The target is the Xenopus protein LOC100158267, or possibly one domain of it: MKCIVVLLACAAVGWAQSCGPQPGAQNLARSGGVKQSSTYSPQFSVDKAVDGIKDTNTFAHGCAITGNDKDAWWQVDLRNSYKVASVVIVNRGDCCADRLKGAEIRVGDSADNDNPVCATVTDVSQLTITLCCKGMVGRYVSVVIPGRNEYLQLCEVEVYGEEYKAEEQKSLCW

The starting design is a 64-residue minibinder: QLSREELEEELREMRRRVGNILGRLFNRLIQQFDDVDEAERVMFEPHEIMNEIFDELERILDEQ

This is the structural model for those sequences.
């Protein structure tokens, strides 16, 4: 009975077209440790991506902005392993939104930003971008612009998912 | 009479409003220079001054 209900809920979620956070879901990135490849200037420090302020105007409160780095990156250490369902990015809106195009969301257990890619930013027409990570398991979530020099600009990064318990995952469904 | 939490929210809103004014200036500079990097360089000091002002106002509020 319990397994049948869980399977039906999983199928319903899988059938739904949105992977966005459920109402009341906790943003796992708010309590995480954050780093970025560099900081363009002090008002664009790494913590601007996780301070809960989603203003897209960099002069109102600011975004986390790197320098013009090769393979620019931003990383959050979630402190525990999670099944990452989605990552929400709020992009810079006062200019230069195309700079984020091609950015990869990487999830895994390495702190070196070389974890598997769960999603790639391909559409920057909207400033709030929801990326589906489909339960990929990891402690570290990073945003990487690979293969070029670019400014990585993140006004907010939110991470949604469930704490990962390997034994519990194995016993959910047969 | 405003609570401490309400005063903090009001100050954040004032910072946001001043930031929006700087954003409008920035957009005009982009149009004048036709160069986003030059406009960003010009805006660095005004933006830093705005942050210094609001950081000081927040410090004064915390001292009460």

The site on the target consists mostly of loops. They carry aromatic residues (Tyr40, Phe44, Phe59, Tyr151), polar or charged ones (Gln43, Asn57, Thr58, His61, Arg92, Asp94) and small ones (Ala60, Cys95, Cys96), while Arg99 lies in a helix. All structures and binding effects described here are computed, so experiments could tell a different story.

Each round mutates the baseline, meaning the best design so far. At first this is the starting design, which cannot be placed reliably on the target.

Round 1. What does R4E do? It reverses a charge near the start of the binder's first helix, where Arg4 has no established contacts.

Prediction: The mutation is expected to be neutral, and the baseline stays. Glu4 makes no lasting contact with the target, which may be why its charge matters little.

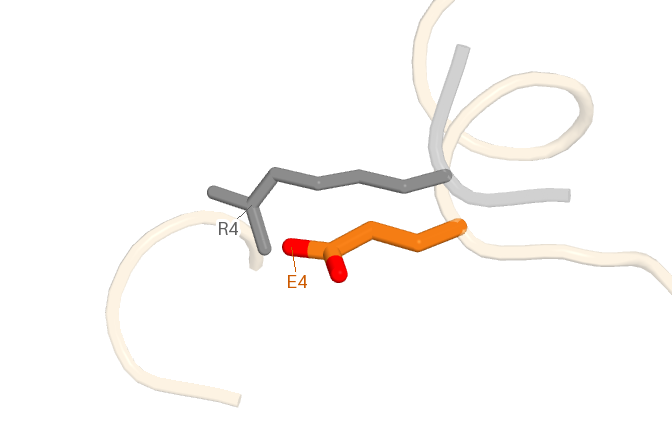
R4E, with the old binder overlaid on the new pose, the old side chain gray and the new one orange; target residues, blue in close-ups, are too distant to appear. Throughout, dashed lines are the polar contacts of just the one model drawn; the text goes by what most predictions agree on, which may be fewer bonds.

Round 2. How does N20S/G23M/F26Y fare? In the first helix, it shortens Asn20, puts a long side chain in place of Gly23 and adds a hydroxyl to Phe26. None has a defined partner yet.

Prediction: The combination is expected to hurt and is dropped. With no reliable pose before or after, contacts cannot explain why.

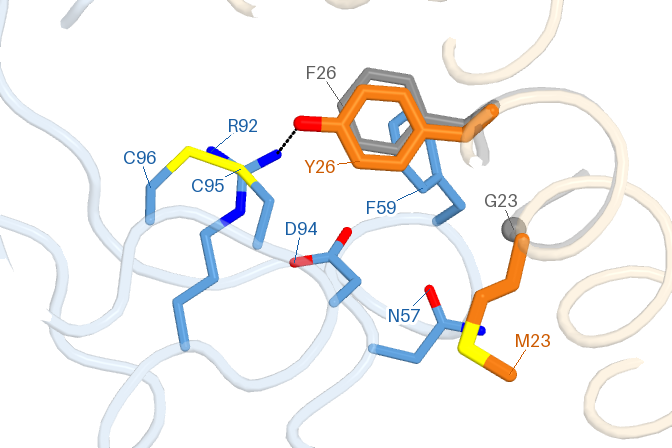
F26Y and G23M beside target Asn57, Phe59, Asp94 and Cys95.

Round 3. What about G23A alone, which adds just a methyl group to the first helix of the still unplaced binder?

Prediction: This mutation is expected to help and enters the baseline. The binder now has a defined pose, with Ala23 brushing target Asn57, Phe59 and Asp94. Alanine favors a helix more than glycine does, so it may steady this stretch while taking up little room.

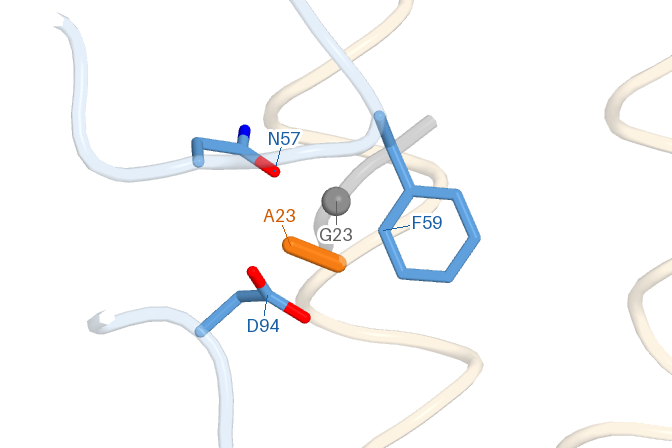
G23A beside target Asn57, Phe59 and Asp94.

Round 4. What follows from R15N/G19S/V36L? Binder Arg15 grazes target Ala60, and the backbone of binder Gly19 hydrogen-bonds to target Asn57. In the binder's second helix, Val36 lightly touches target Cys95, Cys96 and Arg99.

Prediction: The set is predicted to be strongly deleterious, leaving no reliable pose, and is rejected. A side chain at position 19 might crowd target Asn57, though any of the three mutations could be responsible.

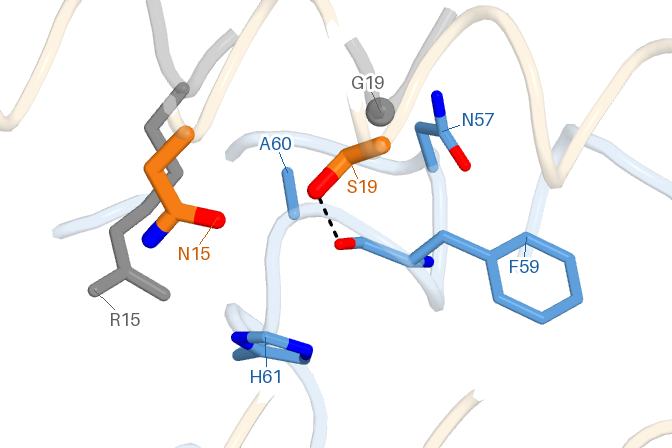
G19S and R15N near target Asn57, Phe59, Ala60 and His61.

Round 5. How does the interface respond to F26I/M43Y? Binder Phe26 and Met43, one on each helix, both rest against target Phe59, and Phe26 also meets target Cys95.

Prediction: The pair is expected to hurt, so the baseline stands. The pose becomes uncertain. A branched isoleucine and a rigid tyrosine may fit around target Phe59 less well than the original flat ring and flexible chain.

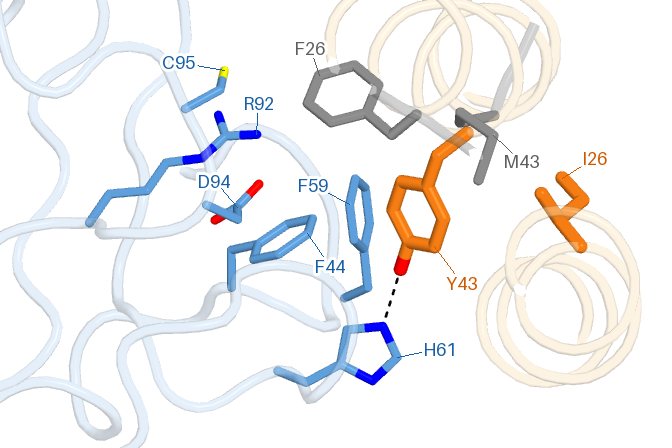
M43Y and F26I around target Phe44, Phe59, His61 and Cys95.

Round 6. What is the effect of L22K/A23G/E40D? Binder Leu22 lies against target Phe59, which binder Ala23 also brushes. Binder Glu40 forms salt bridges with target Arg92 and Arg99.

Prediction: These mutations are expected to hurt greatly and are discarded. The binder loses its defined placement, and each change offers a plausible cause: lysine brings charge into a nonpolar contact, glycine undoes round 3, and aspartate has less reach toward the arginines.

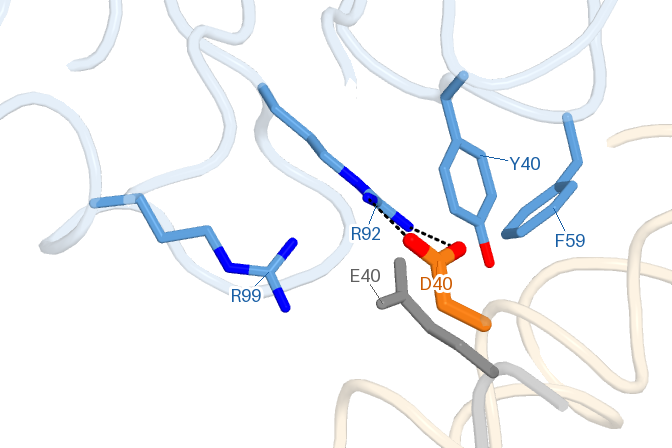
E40D with target Tyr40, Phe59, Arg92 and Arg99.

Round 7. What does F26Y do by itself? It adds a hydroxyl to the binder ring that sits against target Phe59 and Cys95.

Prediction: Tyrosine is predicted to be deleterious, and Phe26 stays. No dependable pose remains, suggesting that this spot lacks either room or a hydrogen-bond partner for the hydroxyl.

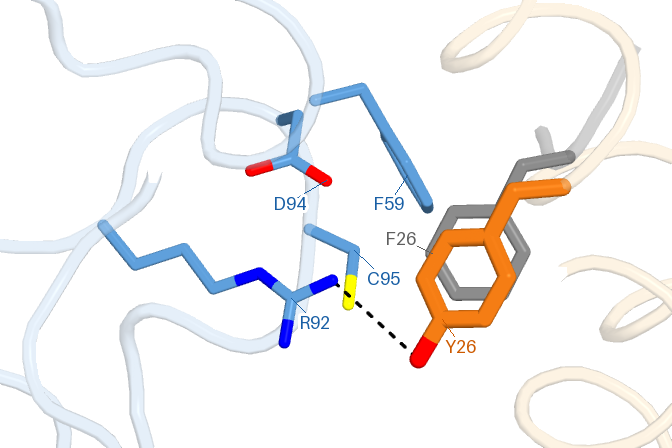
F26Y near target Phe59, Arg92, Asp94 and Cys95.

Round 8. How does N20D/N27Q/Q32K compare with the baseline? Along the binder's first helix, Asn20 hydrogen-bonds to target Asn57, and Asn27 to the backbone of target Asp94. Binder Gln32 has no persistent partner.

Prediction: The trio is predicted to be beneficial and is carried forward. Asp20 and Gln27 keep the same partners, and Lys32 remains unengaged, so the contacts do not explain the gain.

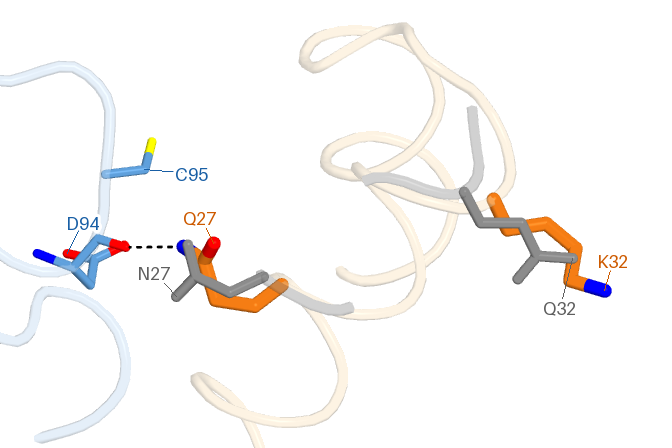
N27Q and Q32K, shown with target Asp94 and Cys95.

Round 9. What happens with F26V/V36Q/H47L? Binder Phe26 leans on target Phe59 and Cys95, and binder Val36 skims target Cys95, Cys96 and Arg99. His47, in the second helix, lies against target Phe44 and Phe59 and hydrogen-bonds to the backbone of target Thr58.

Prediction: Together they are expected to hurt badly, and none is kept. The binder can no longer be placed reliably. Losing the ring at position 26 is a plausible cause, but it is not tested separately.

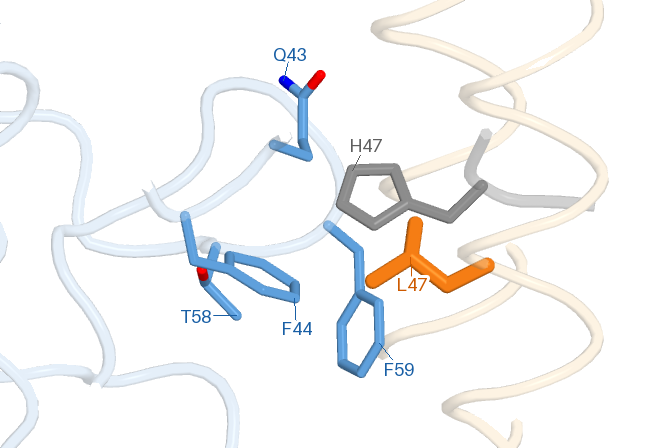
H47L beside target Gln43, Phe44, Thr58 and Phe59.

Round 10. What does H47L/E48G bring? It replaces the same histidine, with its aromatic and backbone contacts, and also binder Glu48, which only grazes target Gln43.

Prediction: This pair is expected to help and becomes part of the baseline. Leu47 keeps the packing on target Phe44 and Phe59 but gives up the hydrogen bond. The binder's own Phe44 leaves target Ser41, settles against target Tyr40 and Phe44, and gains a backbone hydrogen bond to target Gln43. That rearrangement may account for the gain, and it suggests that Leu47 was not the main trouble in round 9.

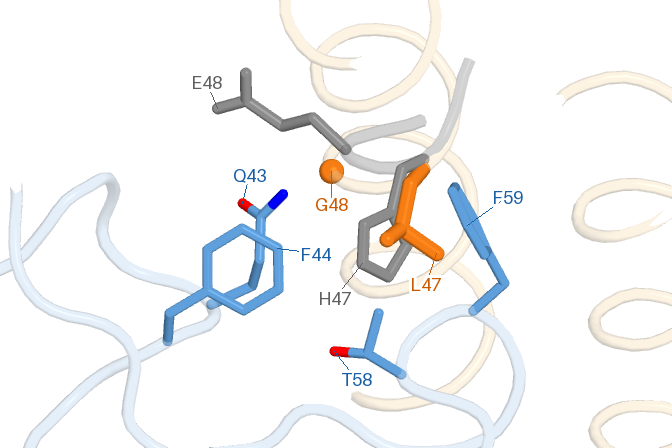
H47L and E48G beside target Gln43, Phe44, Thr58 and Phe59.

Round 11. How does the second helix take V36P/R41L/L47T? Binder Val36 lightly meets target Cys95, Cys96 and Arg99, binder Arg41 brushes target Tyr40, and binder Leu47 spans target Phe44 and Phe59.

Prediction: A strongly deleterious effect is predicted, and the baseline holds. Thr47 retains only target Phe59, while binder Phe44 loses its aromatic partners and returns to target Ser41. Binder Arg15 and Glu40 gain contacts with target Ala60 and Tyr40, respectively, apparently too little to compensate. Proline may also distort the helix.

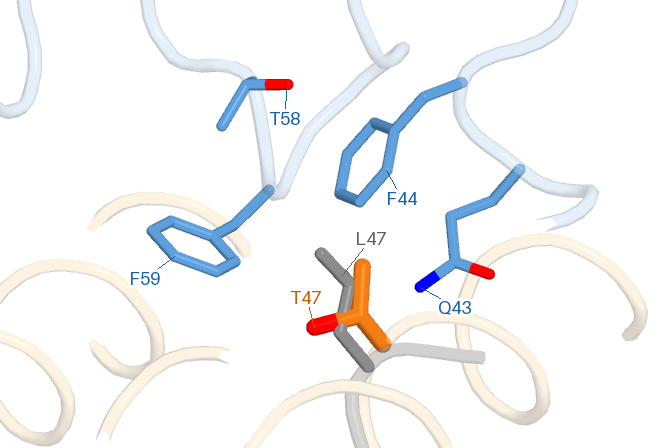
L47T near target Gln43, Phe44, Thr58 and Phe59.

Round 12. What comes of R41K, which keeps the positive charge on a binder residue that brushes target Tyr40?

Prediction: The swap is predicted to be neutral and is not adopted. Lys41 makes the same glancing contact, so either side chain seems adequate.

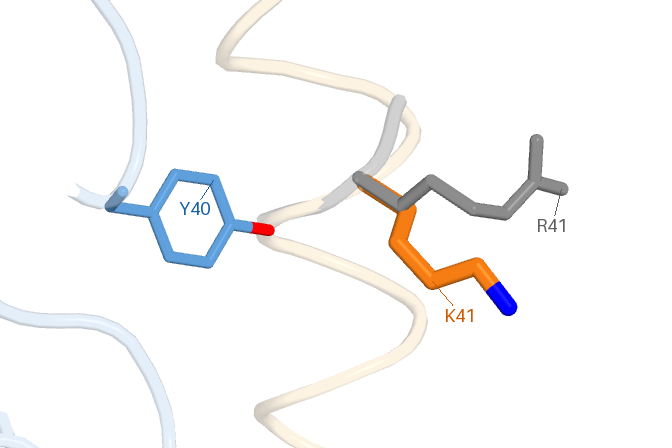
R41K next to target Tyr40.

Round 13. What does R15Y/D20L/F26W do to the first helix? Binder Arg15 now rests on target Ala60, binder Asp20 hydrogen-bonds to target Asn57, and binder Phe26 contacts target Phe59 and Cys95.

Prediction: The set is expected to hurt severely and is dropped, with no trustworthy pose remaining. Leucine cannot make a side-chain hydrogen bond and tryptophan may be too bulky, but the three effects cannot be separated.

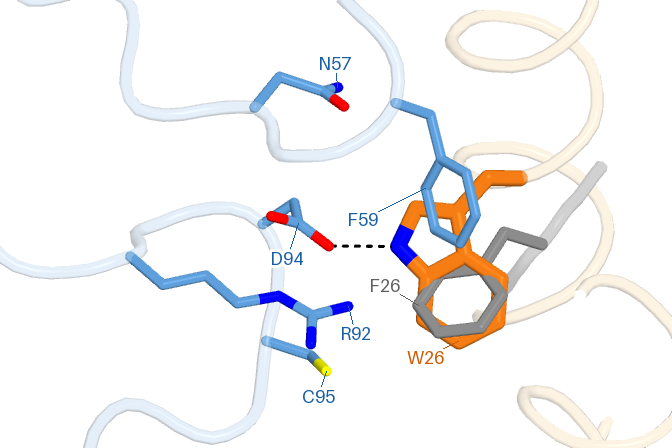
F26W among target Asn57, Phe59, Arg92, Asp94 and Cys95.

Round 14. How does A23T/L47M fare? In this baseline, binder Ala23 sits against target Phe59, and binder Leu47 against target Phe44 and Phe59.

Prediction: The pair is predicted to be strongly deleterious and is rejected. Met47 keeps both aromatic partners and adds target Gln43. Thr23 hydrogen-bonds to target Asn57, but the backbone of binder Gly19 loses its bond to that residue. The branched threonine may disturb the helix's close approach, although methionine could share the blame.

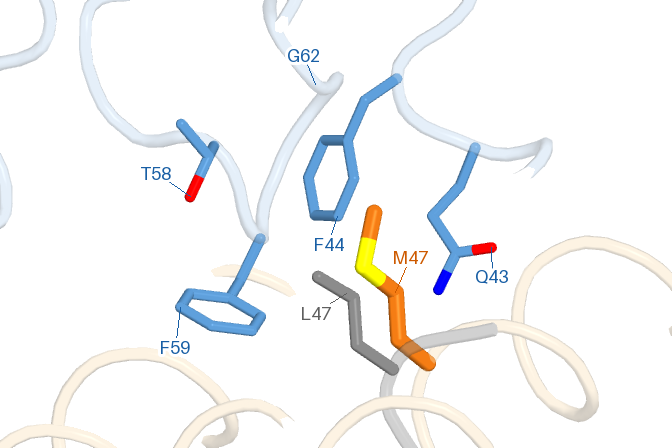
L47M with target Gln43, Phe44, Thr58 and Phe59.

Round 15. What results from Q31A/L47Q? Binder Gln31, in the first helix, has no steady partner, while binder Leu47 offers a nonpolar surface to target Phe44 and Phe59.

Prediction: These mutations are expected to help greatly, and both join the baseline. Gln47 still lies against both rings and adds hydrogen bonds to target Gln43 and the backbone of target Thr58 and Ala60. Binder Phe44 also gains contact with target Thr58. Glutamine's mix of packing and polar bonding is the likely reason, though Ala31, still unengaged, could contribute by stabilizing its helix.

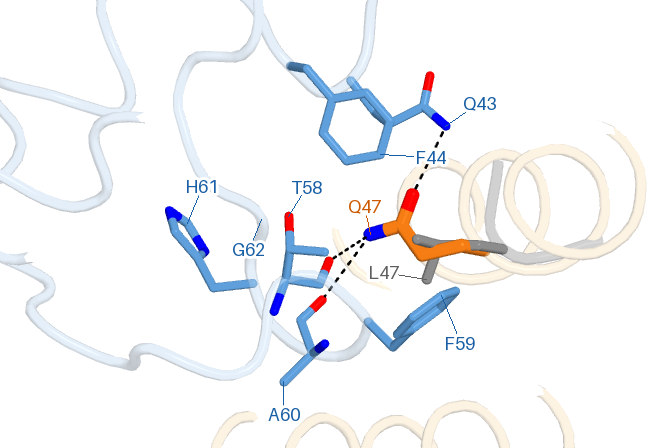
L47Q with target Gln43, Phe44, Thr58, Phe59 and Ala60.

Round 16. What is the effect of A39V, which enlarges a second-helix residue that has no lasting target contact?

Prediction: Valine is expected to hurt greatly, so Ala39 stays. Val39 does not engage the target either, yet the interface shifts. Binder Ala23 loses target Phe59, and binder Phe44 loses target Thr58 and moves its backbone bond from target Gln43 to Ser41. Binder Met50 and Asn51 pick up target Phe59 and Gln43, respectively. The branched side chain may alter how the binder's helices fit together.

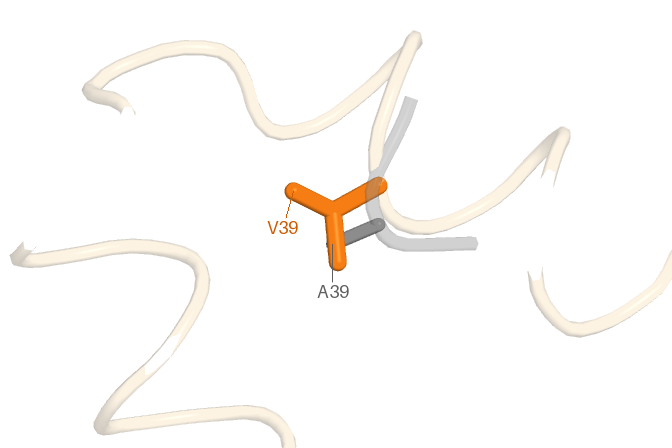
A39V, with no target residue near enough to be drawn.

The best design overall comes from round 15. It carries N20D/G23A/N27Q/Q31A/Q32K/H47Q/E48G and is predicted to bind far better than the start, in a well-defined pose: QLSREELEEELREMRRRVGDILARLFQRLIAKFDDVDEAERVMFEPQGIMNEIFDELERILDEQ

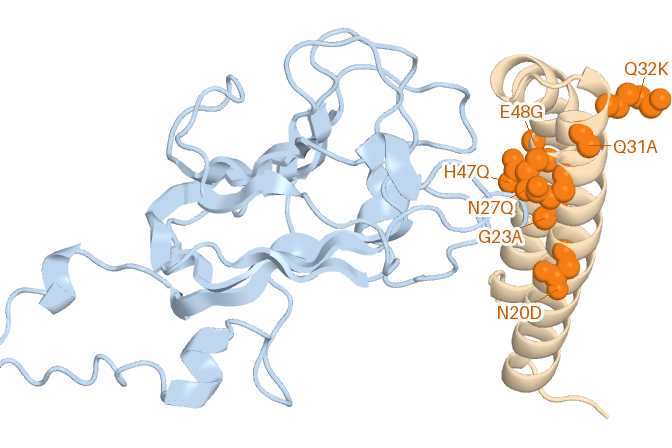
The final complex, with the target pale blue, the binder pale orange and side chains that differ from the start as orange spheres.

The predictions favor a binder that surrounds target Phe59 with nonpolar side chains from both helices: Leu22, a small Ala23, Phe26, Met43 and Phe44, the last also reaching target Tyr40 and Phe44. At binder position 47 they point to glutamine, which both packs and hydrogen-bonds to the target's loop backbone.

Polar contacts border this core. The binder's acidic Glu40 pairs with target Arg92 and Arg99, and its Asp37 also pairs with Arg99. Binder Asp20 and the Gly19 backbone bond to target Asn57, while the amides of binder Gln27 and Asn51 reach the target backbone at Asp94 and His61, respectively.

The clearest things to avoid are tyrosine at binder position 26 and valine at 39, each predicted to hurt on its own. Less certainly, since they come only in combinations, the predictions disfavor other replacements for Phe26, residues larger than glycine at 19 or alanine at 23, a charge at 22 and a shorter acid at 40.